How do you cover a patch of exposed hydrophobic side chains when it is hemmed in by charges of both signs? That is the problem posed by this largely helical site on a DUF3572 domain-containing protein from a Rhodospirillaceae bacterium.

Target: MDRGTTFEEAETIALQFLAFILSDPERRKAFLDKTGLDEFVLRKRLKDTDHLAGILDYLSADEDLLGDFCTQIDISPTSAMQAWKKLSNPDSNLQRNLC

Starting 68-residue minibinder: PIELSEEQRKKYEKAVKVLKTLAKIARKKGGEVEDYFEDARDFILDLFEIQGFPPEIAEEAIEEVLNS

Folding the sequences together gives this model.
């Protein structure tokens, strides 16, 4: 029985966020500038959990972006943050004890 | 689940869900879905590839979403 967010759901949310970012020239530029990543590298590492966690880490640090993303795809900010934590600590259960 | 494995079906649905998210973004911004898909075509092809699907399948999904 899952606790709400599975790794597959978290990966989906991360990919949805990447689609959201890449669809907007301003957000795409800001993201690439901040992370120093090449867009080609981004696209080729979409299966890499550590890579996806880093993408969501960018999202977690920007409250306005988080709000816009969640509104655009109709998910709660809690769901987005759970996805971030799931990808960032796939083997850790530390977060369950804080709740 | 008859001809596709359960695993393959889940992967296809994940890729399609992300593709439909891009379409939703386009519509909410008042833009044309076709324009957004053209701008993100490489991303869409890579999205399906990481799920184990060749570019032909990605192109079919694009057409299906555009025509729905």
């Amino acid at each position: 029985m899952d606790r709400g967010t599975t790794f597959e759901e978290a990966e989906t949310i991360a990919l949805q966020f990447l689609a959201f970012i890449l669809s907007d020239p301003e957000r795409r530029k800001a993201f690439l500038d901040k992370t120093g990543l090449d867009e080609f590298v981004l696209r080729k590492r979409l299966k890499d959990t550590d890579h996806l966690a880093g993408i969501l880490d960018y999202l977690s640090a920007d409250e306005d972006l988080l709000g816009d993303f969640c509104t655009q795809i109709d998910i709660s900010p809690t769901s987005a943050m759970q996805a971030w934590k799931k990808l960032s600590n796939p083997d850790s259960n530390l977060q369950r004890n804080l709740c | 689940p008859i001809e596709l494995s359960e695993e393959q079906r889940k992967k296809y649905e994940k890729a399609v869900k992300v593709l439909k998210t891009l379409a939703k973004i386009a519509r909410k911004k008042g833009g044309e879905v076709e324009d957004y898909f053209e701008d993100a075509r490489d991303f869409i092809l890579d999205l399906f590839e990481i799920q184990g699907f060749p570019p032909e399948i990605a192109e079919e999904a694009i057409e299906e979403v555009l025509n729905s």

All structures and binding outcomes here come from computation, with nothing measured. At the start, binder helix 1 runs past the target's Glu11, Gln16 and Phe20, while helix 2 sets Phe43 against the target's Leu18, Ala19, Leu22 and Leu46. Each mutant is compared with the parent, meaning the best design so far, and swaps always refer to the binder.

The first mutant, p.Lys14Gln with p.Lys29Ile, is predicted to underperform the parent. These helix 1 lysines had formed salt bridges with the target's Glu11 and Asp24, respectively. Gln14 hydrogen bonds to the target's Thr12 and Glu8 backbone instead, while Ile29 hardly reaches the target. The neutral replacements may not repay the lost charge pairs.

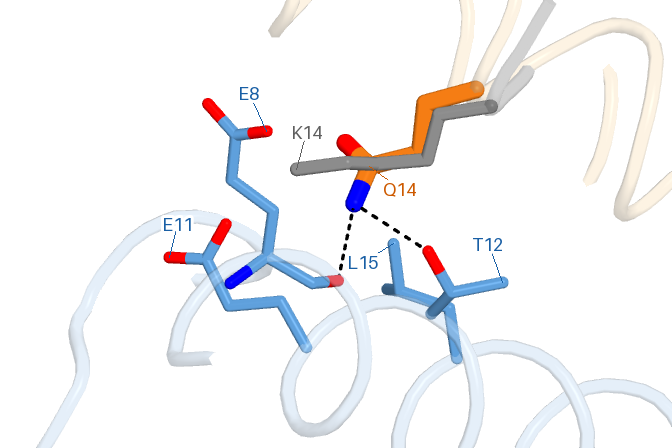
The p.Lys14Gln swap near target Glu8, Glu11, Thr12 and Leu15, with the old side chain gray, the new one orange and target residues blue. Dashes in these pictures mark polar contacts in a single prediction; the text goes by what most predictions agree on, which may be fewer bonds.

Applying p.Lys28Ser, p.Asp42Asn and p.Leu47Arg yields a much looser binder in the model. Serine is too short to keep Lys28's hydrogen bonds to the target backbone at Thr71 and Gln72, and Asn42 gives up the salt bridge to target Arg43. Arg47 pairs with target Glu11, but puts a charge against the target's hydrophobic Leu15 and Leu46, which may be costly.

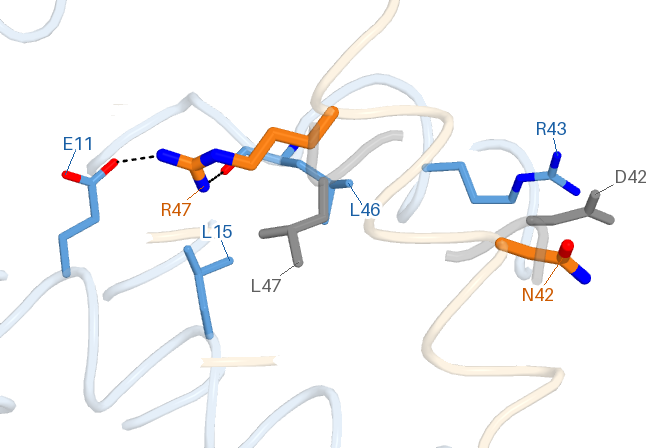
The p.Leu47Arg and p.Asp42Asn swaps with target Glu11, Leu15, Arg43 and Leu46.

Predicted affinity after p.Lys17Val and p.Thr21Ala is about unchanged. Val17 rests on target Thr12 as the lysine did. Ala21 still touches target Gln16 but loses threonine's hydrogen bond to it, along with contact to target Ile73, so that hydrogen bond looks dispensable here.

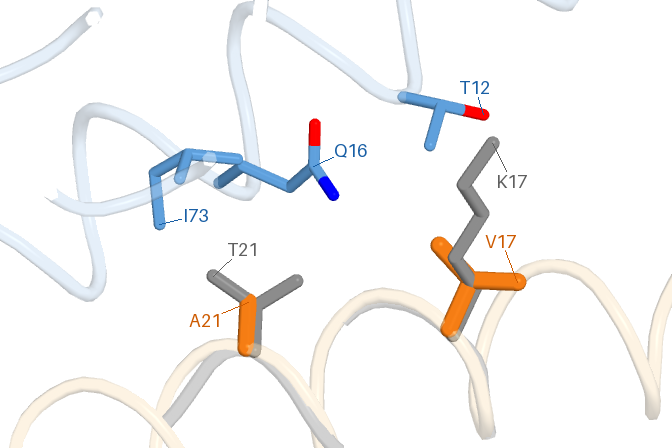
The p.Thr21Ala and p.Lys17Val swaps with target Thr12, Gln16 and Ile73.

Together, p.Lys10Phe, p.Lys24Arg and p.Lys29Ile are computed to be unfavorable for binding. Phe10 settles against target Glu8, and Arg24 stays as peripheral as the lysine was. Ile29 again forfeits the salt bridge to target Asp24, suggesting that a hydrophobe suits this charged edge poorly.

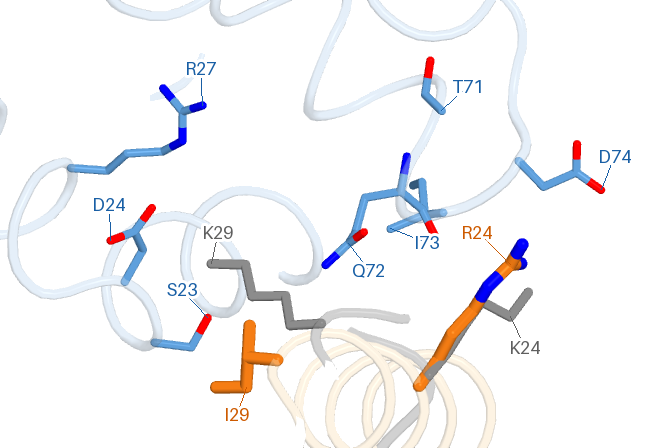
The p.Lys24Arg and p.Lys29Ile swaps near target Ser23, Asp24, Arg27 and Thr71 through Asp74.

The helix 2 pair p.Asp46Tyr and p.Ile50Glu likely disfavors complex formation, going by the prediction. Tyr46 lies against target Arg43 but cannot replace aspartate's salt bridges to it and to target Lys44. Glu50 keeps contact with target Leu46 while losing the target's Leu15 and Lys47.

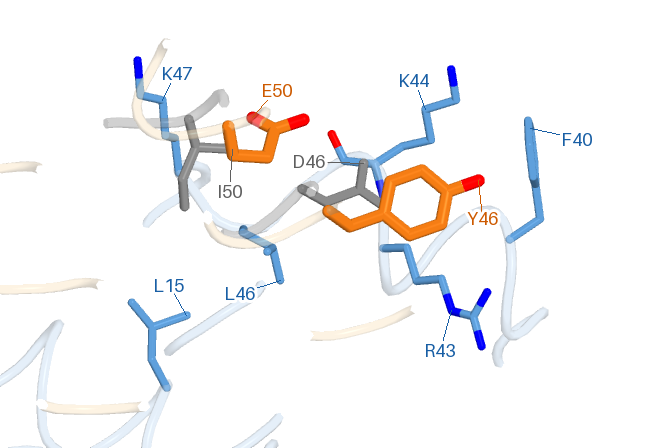
The p.Asp46Tyr and p.Ile50Glu swaps with target Leu15, Arg43, Lys44, Leu46 and Lys47.

Modeled next are p.Lys11Phe, p.Thr21Ser and p.Tyr36Phe, which appear to impair binding severely. Position 11 has no stable target contact either way, Ser21 retains the hydrogen bond to target Gln16, and Phe36 still sits on target Ser23. Ser21 packs less, and the binder's Asp39 loses its salt bridge to target Arg28, but the contacts don't explain so large a drop.

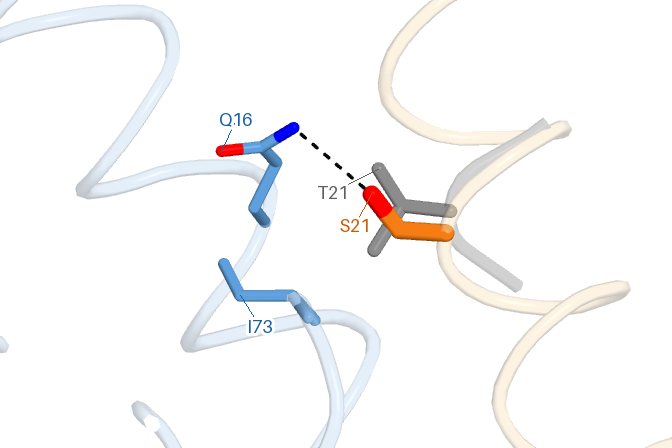
The p.Thr21Ser swap with target Gln16 and Ile73.

With p.Thr21Ser, p.Asp39Asn and p.Ile50Ala, the mutant is predicted to outperform the parent. Ser21 keeps the bond to target Gln16, while the binder's Lys24 and Ile25 take up packing on target Ile73. Asn39 drops the salt bridge to target Arg28, and Ala50 leaves target Leu15 but still meets Leu46 and Lys47 there. Smaller side chains may let the helices seat better, though no single swap can be credited. All three carry forward in the new parent.

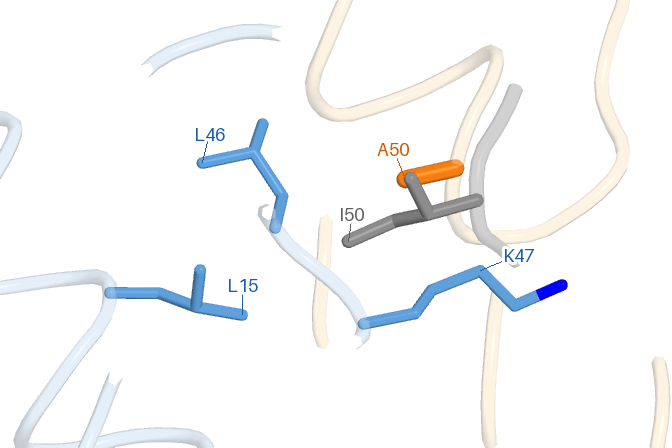
The p.Ile50Ala swap with target Leu15, Leu46 and Lys47.

Adding p.Asp42Phe and p.Leu47Ile gives a binder computed to be roughly equivalent to this parent. Phe42 keeps packing on target Arg43 without the salt bridge, and Ile47 withdraws from target Leu15. Neither lost contact seems essential.

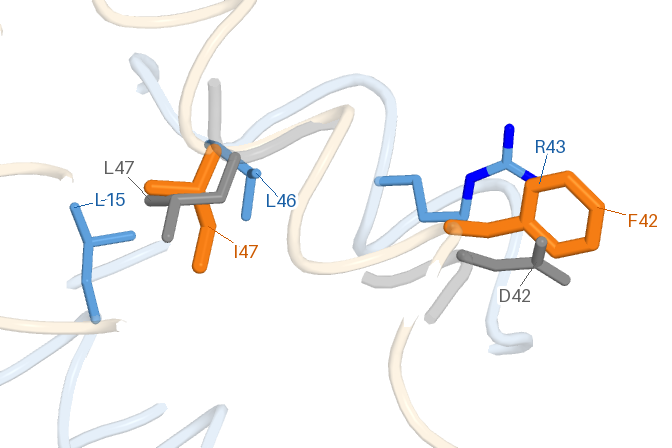
The p.Leu47Ile and p.Asp42Phe swaps with target Leu15, Arg43 and Leu46.

After p.Lys24Tyr and p.Phe43Leu, expected affinity stays about the same. Tyr24 remains on target Ile73 but loses lysine's salt bridge to target Asp74. Leu43 covers the target's Leu18, Ala19, Leu22 and Leu46 just as phenylalanine did, so this patch apparently accepts a large hydrophobe without a ring.

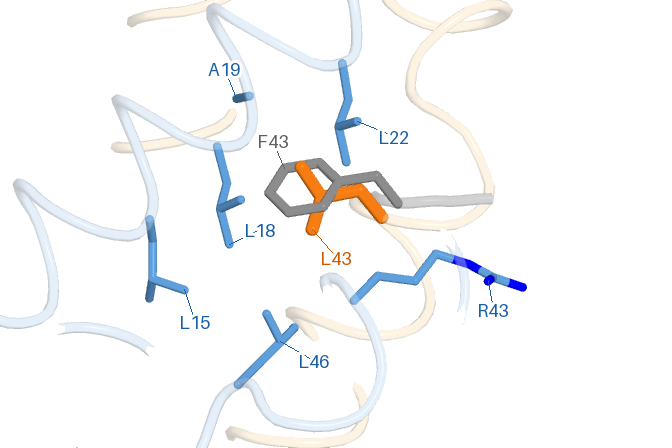
The p.Phe43Leu swap with target Leu18, Ala19, Leu22, Arg43 and Leu46.

Combining p.Ala40Gln and p.Ala50Asp is predicted to be neutral for binding. Position 40 shifts its contact from the target's Ser23 to its Leu22. Asp50 preserves alanine's packing and adds a hydrogen bond to the backbone of target Lys47, so this end of helix 2 seems to tolerate polarity.

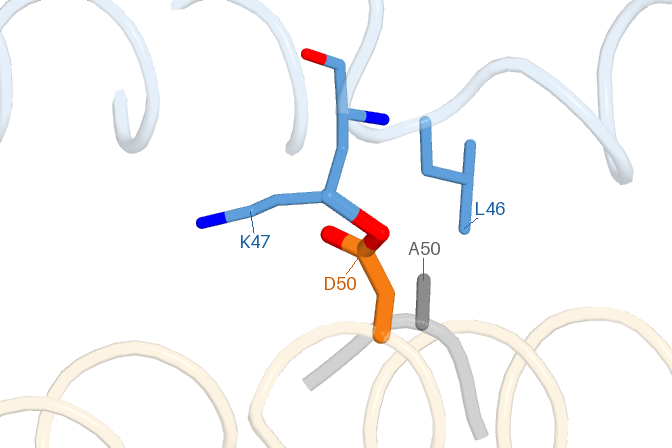
The p.Ala50Asp swap with target Leu46 and Lys47.

In the model, p.Val18Thr with p.Lys29Glu likely leaves complex formation unaffected. Threonine, shaped much like valine, keeps the packing on target Leu15 and Gln16. In this parent Lys29 sits near the like-charged target Arg27, and Glu29 turns that into a salt bridge. Any gain could be offset by Thr18's hydroxyl lying beside a leucine.

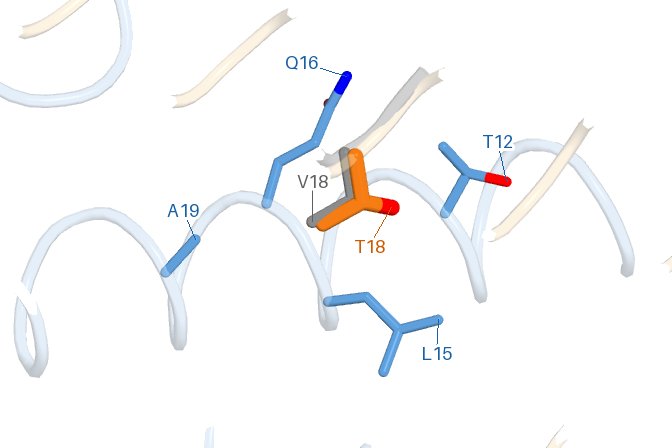
The p.Val18Thr swap with target Thr12, Leu15, Gln16 and Ala19.

When p.Ile25Ala and p.Asp42Gly are modeled, binding appears little changed. Ala25 trades the target's Phe20 and Ile73 for its Gln72, and Gly42 all but lets go of target Arg43. The binder's Ser21 and Leu22 pick up packing, which may compensate.

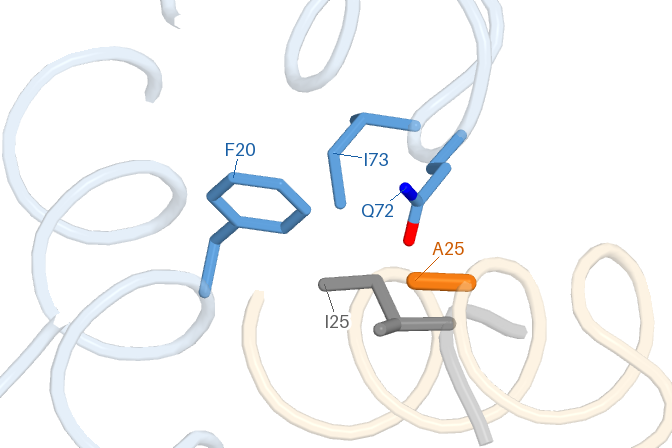
The p.Ile25Ala swap with target Phe20, Gln72 and Ile73.

The mutant carrying p.Ile25Ala and p.Ala50Gln is expected to match the parent. Here Ala25 stays on target Phe20 and makes a backbone hydrogen bond with target Gln72. Gln50 reaches the target backbone at Arg43 and Leu46, without net benefit, perhaps because such exposed bonds merely replace ones to water.

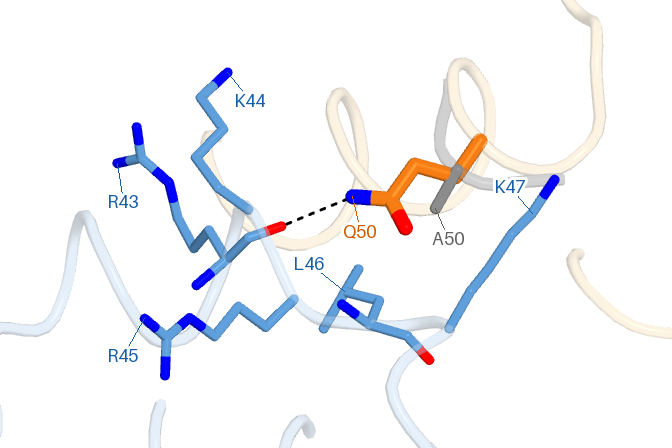
The p.Ala50Gln swap with target Arg43 through Lys47.

Introducing p.Ser21Gly and p.Phe43Val produces a far weaker predicted binder. Gly21 loses the hydrogen bond and most of its contact with target Gln16, and glycine tends to destabilize helices. Val43 no longer reaches the target's Leu18 or Leu46, both of which leucine covered. Either swap could be responsible.

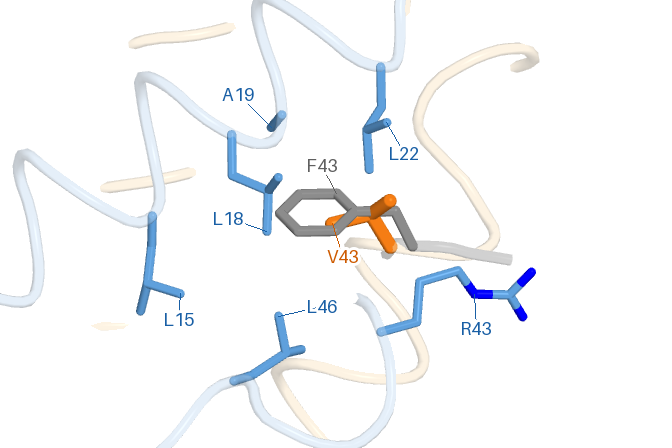
The p.Phe43Val swap with target Leu18, Ala19, Leu22, Arg43 and Leu46.

Following p.Val18Pro, p.Lys24Pro and p.Glu49Arg, computed affinity is sharply reduced. The mutant cannot be placed reliably on the target, so its contacts are unknown. Val18 had rested on target Leu15 and Gln16, Lys24 had paired with target Asp74, and Glu49 only grazed target Lys44. Prolines lack the backbone NH a helix needs, so they plausibly disrupt helix 1.

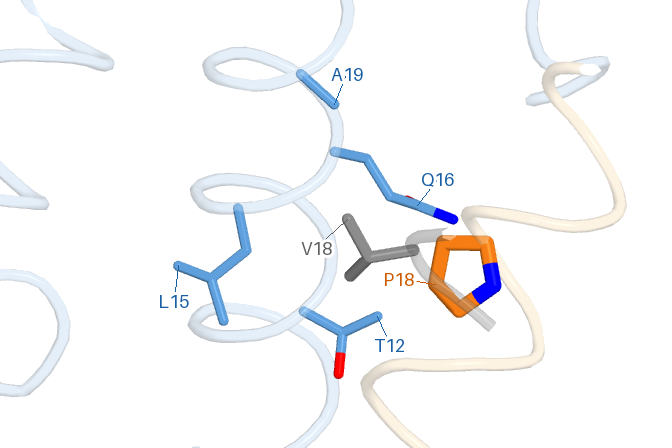
The p.Val18Pro swap, laid onto the parent's pose, with target Thr12, Leu15, Gln16 and Ala19.

The set p.Leu22Glu, p.Lys24Arg and p.Asp46Gln is predicted to be unfavorable for binding. Glu22 gains hydrogen bonds to the target's Ser23 and Phe20 backbone, but brings a charge against target Ala19. Arg24 keeps the salt bridge to target Asp74. Gln46 loses those to target Arg43 and Lys44, as Tyr46 did, hinting that the acid matters.

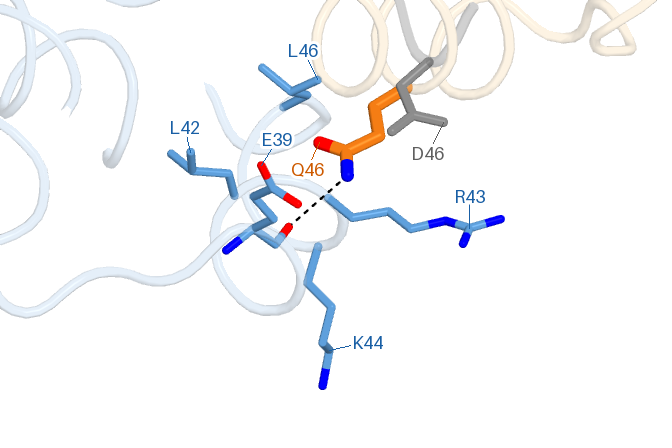
The p.Asp46Gln swap with target Glu39, Arg43, Lys44 and Leu46.

Pairing p.Leu22Met with p.Lys29Glu likely favors complex formation, according to the model. Flexible Met22 lies against the target's Ala19 and Ser23, which leucine only brushed. Glu29 replaces repulsion from target Arg27 with a salt bridge, although it now sits near target Asp24. Since Glu29 brought no net gain alongside Thr18, either methionine helps here or threonine masked a benefit there. Both swaps join the parent.

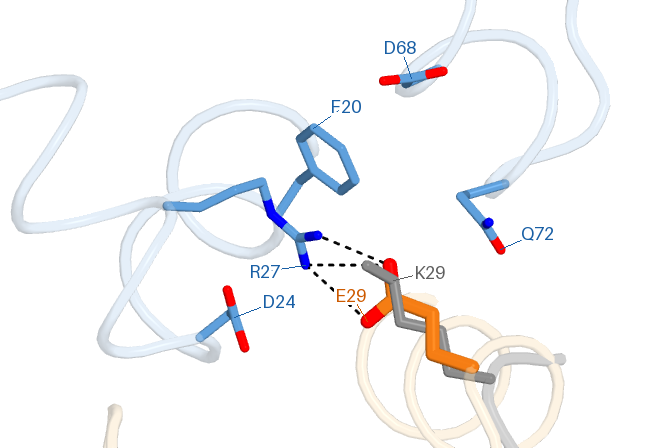
The p.Lys29Glu swap with target Phe20, Asp24, Arg27, Asp68 and Gln72.

Modeling p.Lys14Arg, p.Ser21Gly and p.Glu29Arg, binding appears greatly impaired. Arg14 keeps the salt bridge to target Glu11, and Arg29 exchanges the target's Arg27 for its Asp24 and Asp68. Gly21 loses target Gln16, while the binder's Met22 and Asn39 come off target Ser23. With the arginines well paired, glycine is the likeliest suspect, though it is never tested alone.

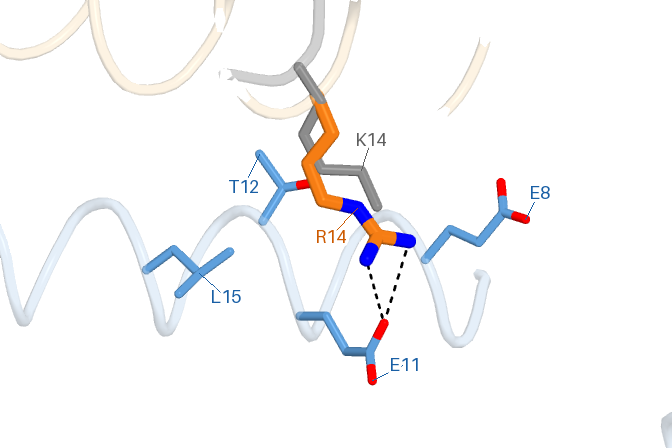
The p.Lys14Arg swap with target Glu8, Glu11, Thr12 and Leu15.

The best design overall carries p.Thr21Ser, p.Leu22Met, p.Lys29Glu, p.Asp39Asn and p.Ile50Ala. It is predicted to bind better than the start, with a confidently modeled interface.

Final sequence: PIELSEEQRKKYEKAVKVLKSMAKIARKEGGEVEDYFENARDFILDLFEAQGFPPEIAEEAIEEVLNS

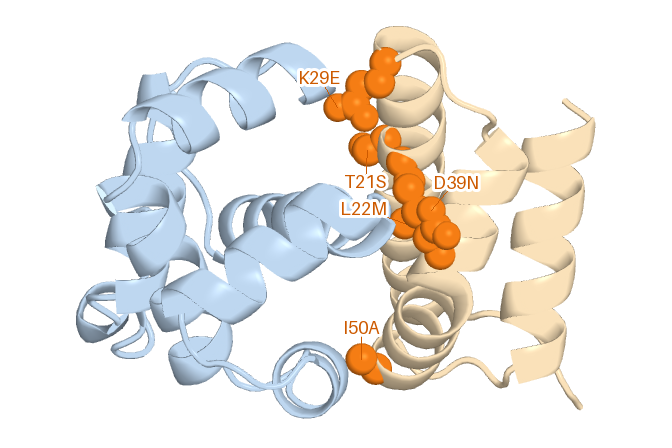
The final complex, with the target pale blue, the binder pale orange and side chains that differ from the start as orange spheres.

So what does this target want? The predictions favor a hydrophobic center, with Phe or Leu at binder position 43 covering the target's Leu18, Ala19, Leu22 and Leu46. Helix 1 supports it with a valine-sized residue at 18, a small one at 21 facing target Gln16, and Met at 22 on target Ala19 and Ser23.

Around the rim, they favor keeping binder Lys14 opposite target Glu11, Lys28 at the target's Thr71 to Asp74 stretch, and Asp46 opposite target Arg43 and Lys44. The best design also has Glu29 by target Arg27 and Asn39 by target Ser23. Binder positions 25, 42 and 50 look forgiving, and alanine suffices at 50.

The predictions argue against proline in helix 1, glycine at 21, isoleucine at 29, valine at 43, losing the acid at 46, and charges at 22 or 47. Each of those appears only alongside other swaps, so treat the individual warnings as inferences.